The target is a helix-turn-helix domain-containing protein from an unclassified Methylobacterium.

Target sequence: MHSTPCCLIPFDRREGLSLAQAAKIAGKSVDTVRLWCLNHDIGRRVGGGSWVVSRVALTMFLDDDRHALNAYLSGSRSEQDVAPYFHRLGLDSLLRDWARSA

Starting minibinder sequence: SYEAEINGKKLALERLGEETVVKLSGVDLSIAKAFAKKAEELVKKYGDPNVTMVGFDGRYFVFVVAESEDEAKRFFEIIKNSEELKKILQ

All structures and outcomes here come from a structure prediction model, and none is measured in an assay.

What does V65→E do to the starting design, where binder V65, on strand 5, only grazes target I9? Predicted affinity falls. The mutant has no reliable bound pose, so its contacts cannot be read. A charged carboxylate may be costly beside the nonpolar side chain of I9.

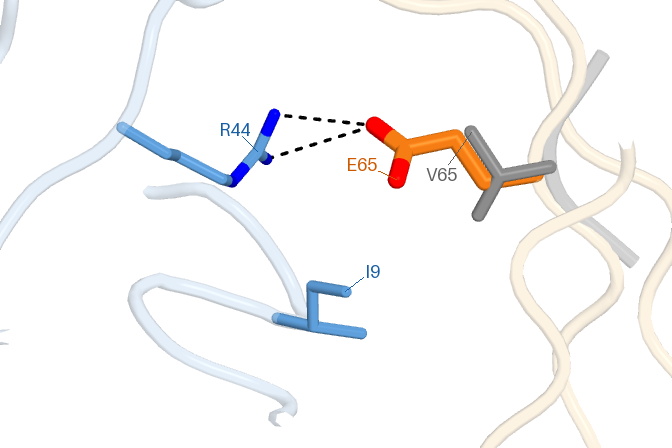
V65→E near target I9 and R44, with the old side chain in gray, the new one in orange and target residues in blue. In every panel, a dashed line is a polar contact in that particular model; the text follows the consensus of the predictions, so the two can differ.

Binder E19, on strand 3, forms a salt bridge with target R44 and rests against target V46, so how does E19→M fare? It ranks worse than the starting design, which remains the current lead. The model cannot place the mutant with confidence. Methionine could offer V46 a nonpolar surface, but it has no charge to pair with R44, which is the likely loss.

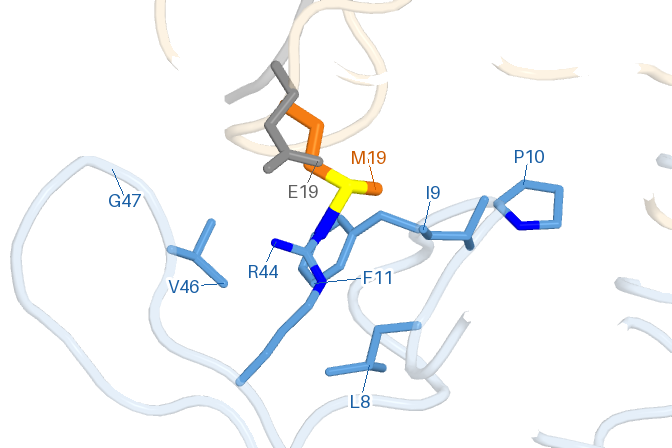
E19→M among target residues including F11, R44, V46 and G47.

What if E19→R replaces that same partner of target R44 and V46? The mutation is predicted to be deleterious, and no dependable complex emerges. Reversing the charge removes the salt bridge and probably sets two arginines repelling each other.

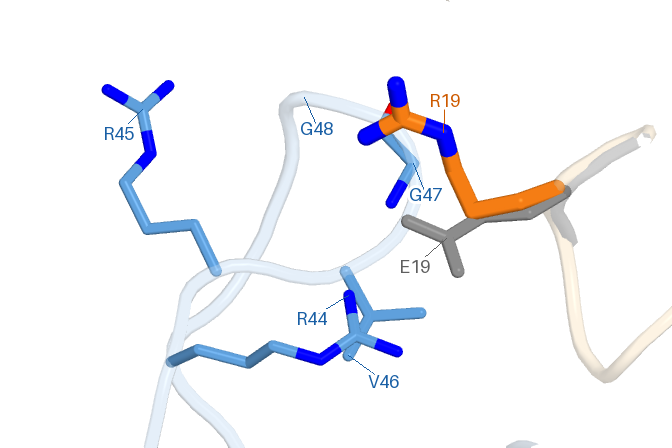
E19→R laid onto the earlier design's pose, beside target R44 through G48.

How does Y60→E compare, given that binder Y60, on strand 5, lightly brushes target E79? Predicted binding is reduced, and the binder's placement becomes uncertain. The new glutamate may repel E79, or the strand may miss its tyrosine, a residue well suited to β-sheets.

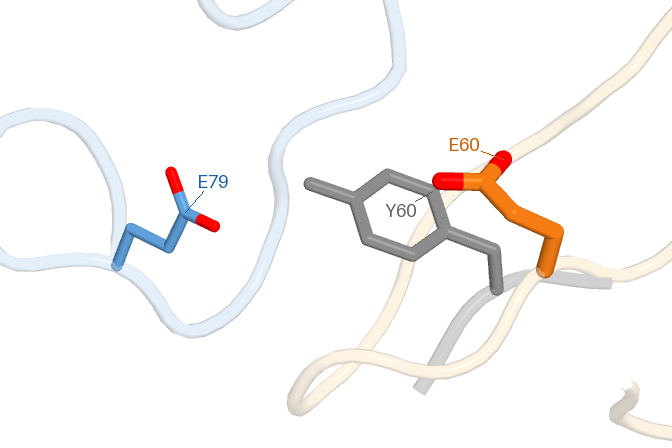
Y60→E next to target E79.

On strand 4, binder G55 makes a backbone-to-backbone hydrogen bond with target G75. What follows from G55→P? Predicted affinity decreases, with no trustworthy pose to inspect. Proline lacks an amide hydrogen and restricts backbone shape, so it plausibly disrupts the pairing between the two main chains.

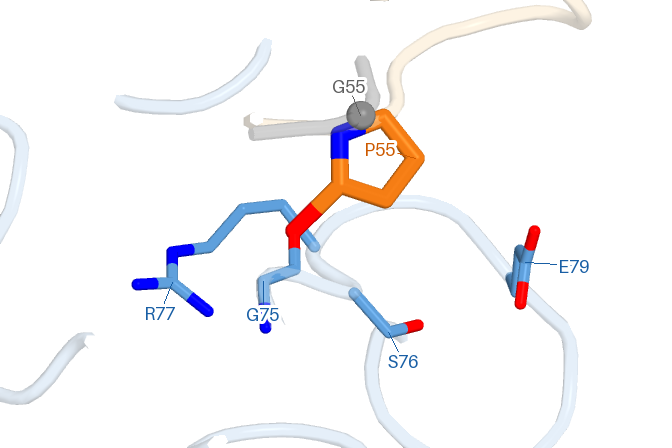
G55→P alongside target G75, S76, R77 and E79.

What happens with E19→Q, which turns the binder's acid beside target R44 and V46 into an amide? The mutant ranks worse than the current lead and cannot be docked convincingly. Glutamine keeps nearly the same size and shape and can still form hydrogen bonds, which points to the negative charge as the feature that matters.

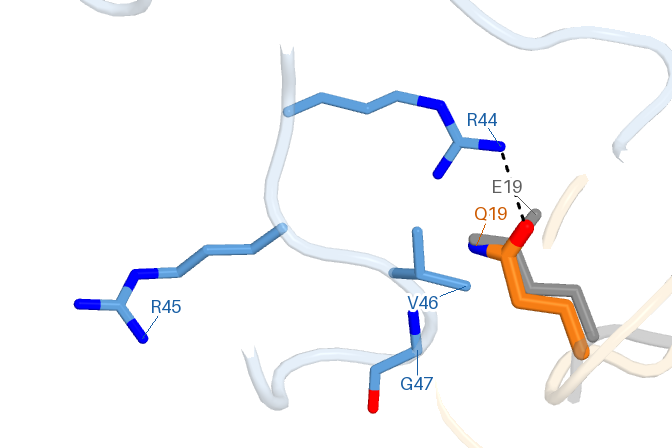
E19→Q with target R44, R45, V46 and G47.

Binder N7 lies in a loop and has no consistent contact with the target. What is the effect of N7→A? Predicted affinity falls, and the bound arrangement is no longer well defined. Interface contacts do not explain this. Asparagine often stabilizes turns, so an effect on the binder's own fold is possible.

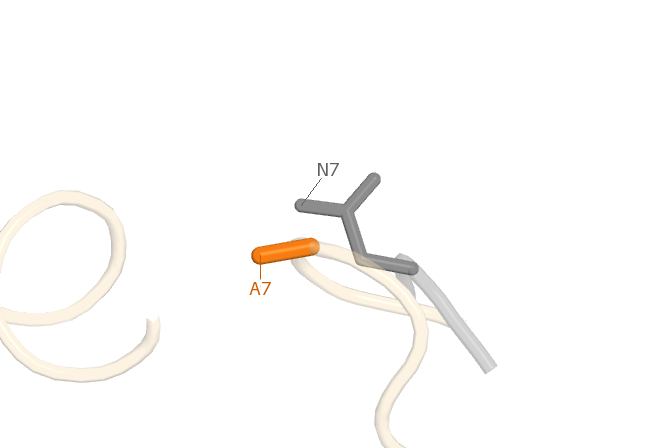
N7→A, with no target residue close enough to be drawn.

Where does R59→N land, when binder R59, on strand 5, makes only glancing contact with target A102? It is predicted to be deleterious, and the model is unsure where the mutant sits. So faint a contact explains little, although the arginine's charge might favor the target's C-terminus at A102.

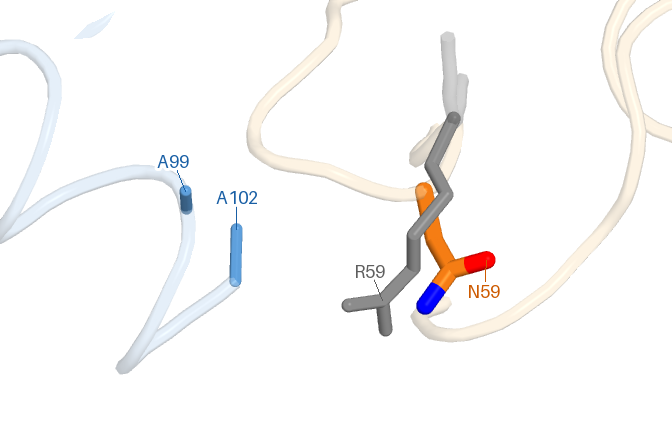
R59→N laid onto the earlier design's pose, near target A99 and A102.

How does E19→T fare, putting a short, branched, polar side chain in place of the binder's link to target R44 and V46? Predicted binding is reduced. No reliable pose results. Threonine generally suits a strand, but it is uncharged and probably too short to reach R44.

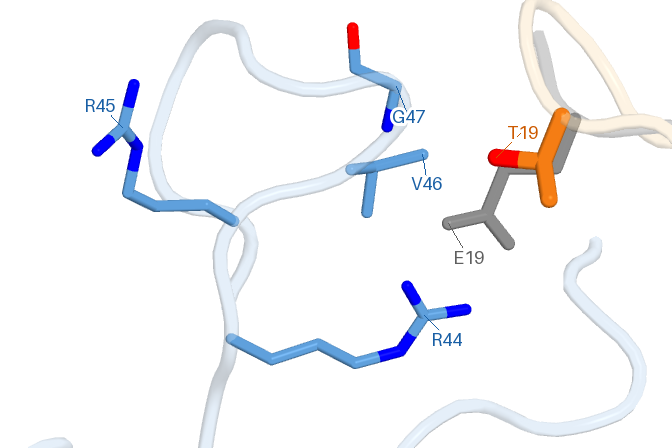
E19→T laid onto the earlier design's pose, beside target R44 through G47.

What about E19→L, which offers target R44 and V46 a hydrocarbon side chain instead of glutamate? Predicted affinity decreases, and the complex is again poorly defined. As with methionine, any nonpolar contact with V46 seems unable to make up for the missing salt bridge.

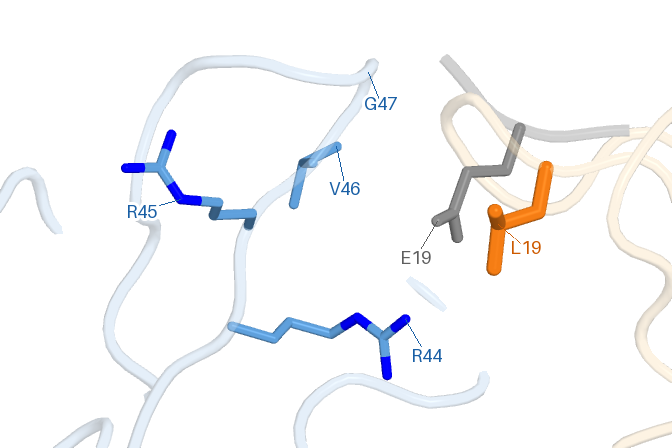
E19→L facing target R44, R45, V46 and G47.

What does G55→K do at the strand 4 glycine whose backbone bonds to target G75? Predicted affinity rises, and this mutant becomes the current lead. Binder K55 keeps the main-chain hydrogen bond to G75 and adds another to target R77, while its side chain lies against target E79 and forms a salt bridge with it. The pose shifts, and binder K23 gains a hydrogen bond to target S101. Unlike proline, lysine preserves the backbone amide, and it favors a strand more than glycine does. Both the longer pairing and the complementary charge probably help.

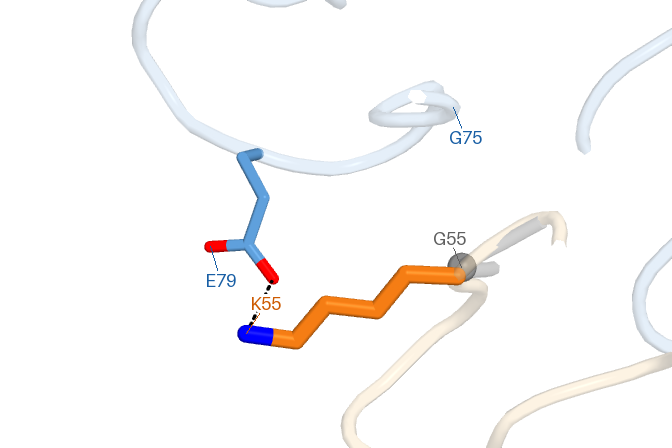
G55→K with target G75 and E79.

In the loop after strand 4, binder D57 has a backbone hydrogen bond with target S78. With K55 in place, how does D57→E compare? It ranks better and is carried forward. E57 retains the S78 bond and forms a salt bridge with target R96, presumably thanks to its extra methylene. Binder V54 and F61 gain contact with target W98, and F61 leaves target A102. The hydrogen bond from binder K23 moves from the backbone of target S101 to that of W98. The gain could reflect the new charge pair, the closer fit around W98, or both.

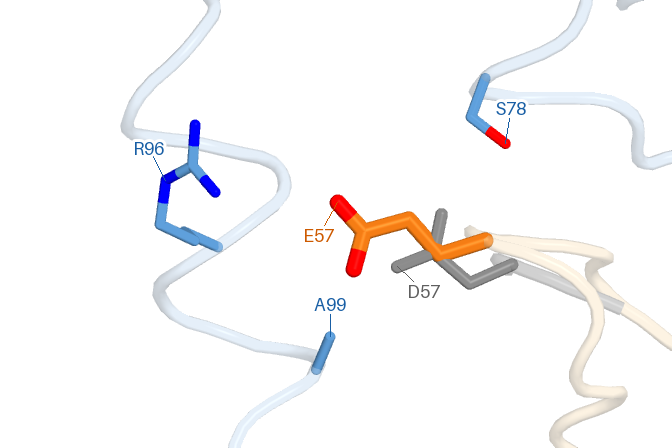
D57→E near target S78, R96 and A99.

In the current lead, binder E19 pairs with target R44, touches target F11 and V46, and hydrogen bonds to the backbone of target G47. What does E19→Q do in this setting? Predicted affinity falls sharply, and the model loses confidence in the pose. The contacts added with K55 and E57 apparently cannot substitute for the charge at position 19.

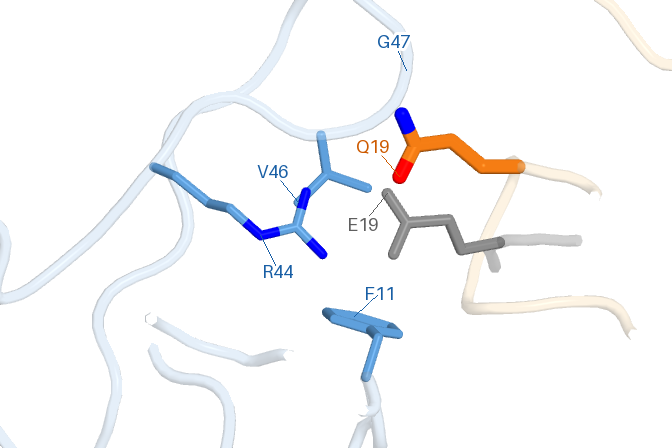
E19→Q with target F11, R44, V46 and G47.

What comes of G17→S, at a binder loop glycine that just skims target F11? Predicted binding is essentially unchanged, so the current lead keeps its glycine. Serine does settle against F11, but such a small polar side chain probably buries too little of the ring to matter.

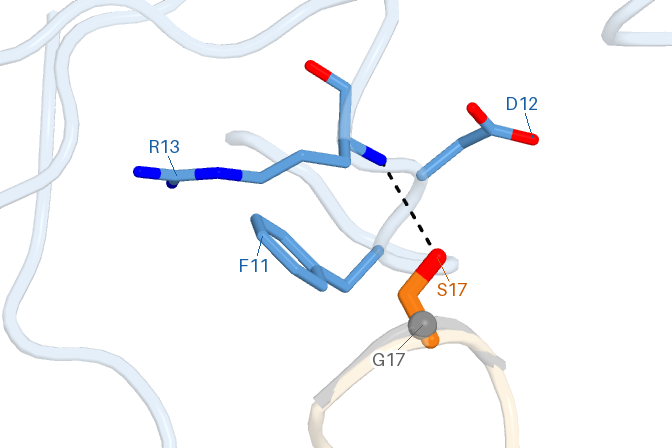
G17→S beside target F11, D12 and R13.

Binder L16, on strand 2, now has only marginal contact with target P10 and F11. How does L16→Y fare? Predicted affinity increases greatly, making this the current lead. Y16 sits against target P10, F11 and W98. Binder E19 also gains packing with target G47, and binder T52 with target T4, while binder E18 loses its contact with F11 and its salt bridge with target R13. The larger ring likely fills space that leucine leaves open, and aromatic rings pack well with proline and with each other.

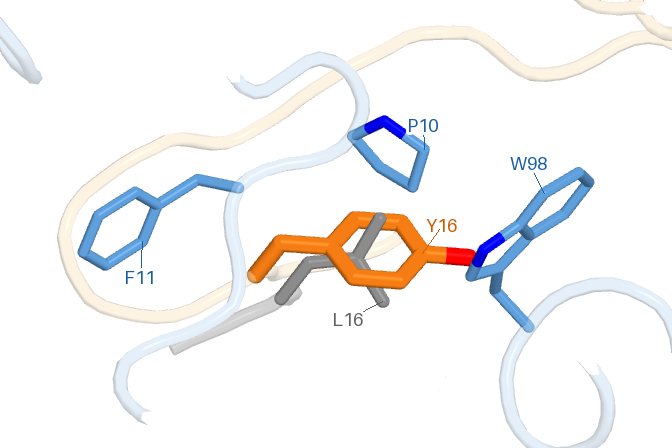
L16→Y among target P10, F11 and W98.

With Y16 present, binder E57 keeps its backbone hydrogen bond with target S78 but no longer shows the salt bridge to target R96. What is the result of E57→Y? The mutant ranks worse, so E57 stays. Y57 holds the same hydrogen bond and adds packing against target S78 and A99, and binder F61 regains target A102. However, binder Y16 loses contact with target W98, binder K23 loses its bond to the W98 backbone, and binder V54 parts from target R77. The bulky ring seems to gain local contacts at the expense of more valuable ones elsewhere.

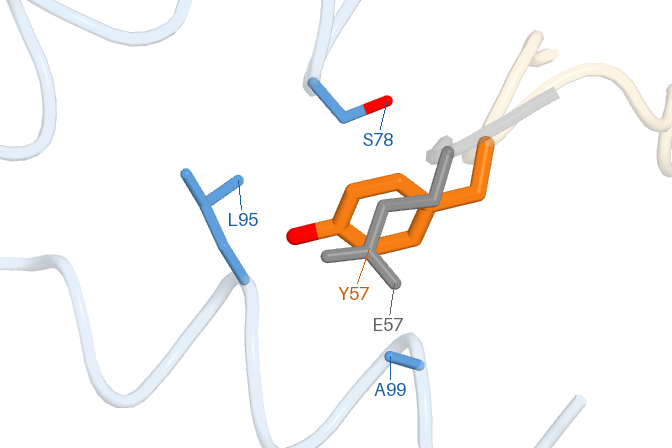
E57→Y near target S78, L95 and A99.

The best design overall carries L16→Y + G55→K + D57→E. It ranks far better than the starting design, and its interface is predicted with confidence.

Final sequence: SYEAEINGKKLALERYGEETVVKLSGVDLSIAKAFAKKAEELVKKYGDPNVTMVKFEGRYFVFVVAESEDEAKRFFEIIKNSEELKKILQ

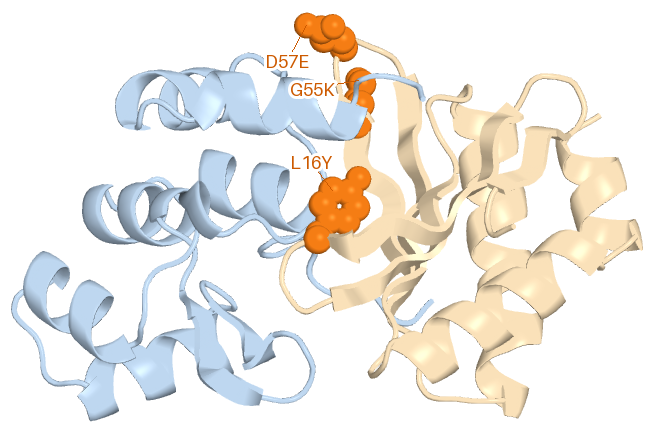
The whole final complex, with the target in pale blue, the binder in pale orange and side chains that differ from the start as orange spheres.

Against this target, the predictions favor a sheet with a largely nonpolar face and well-placed charges. Binder position 16 does best with an aromatic ring that reaches target P10, F11 and W98. Binder V54, F56, F61 and F63 also surround W98, K23 bonds to its backbone, and T52 covers target T4, C6 and I9, though these roles rest on modelled contacts and are untested by mutation. At position 19, glutamate facing target R44 is preferred over every replacement tried. Position 55 favors lysine, whose backbone pairs with target G75 and R77 while its charge meets target E79. At position 57, glutamate ranks above aspartate and tyrosine.

The predictions argue against neutral or positive side chains at binder position 19, proline at 55, a bulky ring at 57, and glutamate at 60 or 65. They also favor keeping binder N7 and R59, a reminder that a residue with little or no target contact is not necessarily free to change.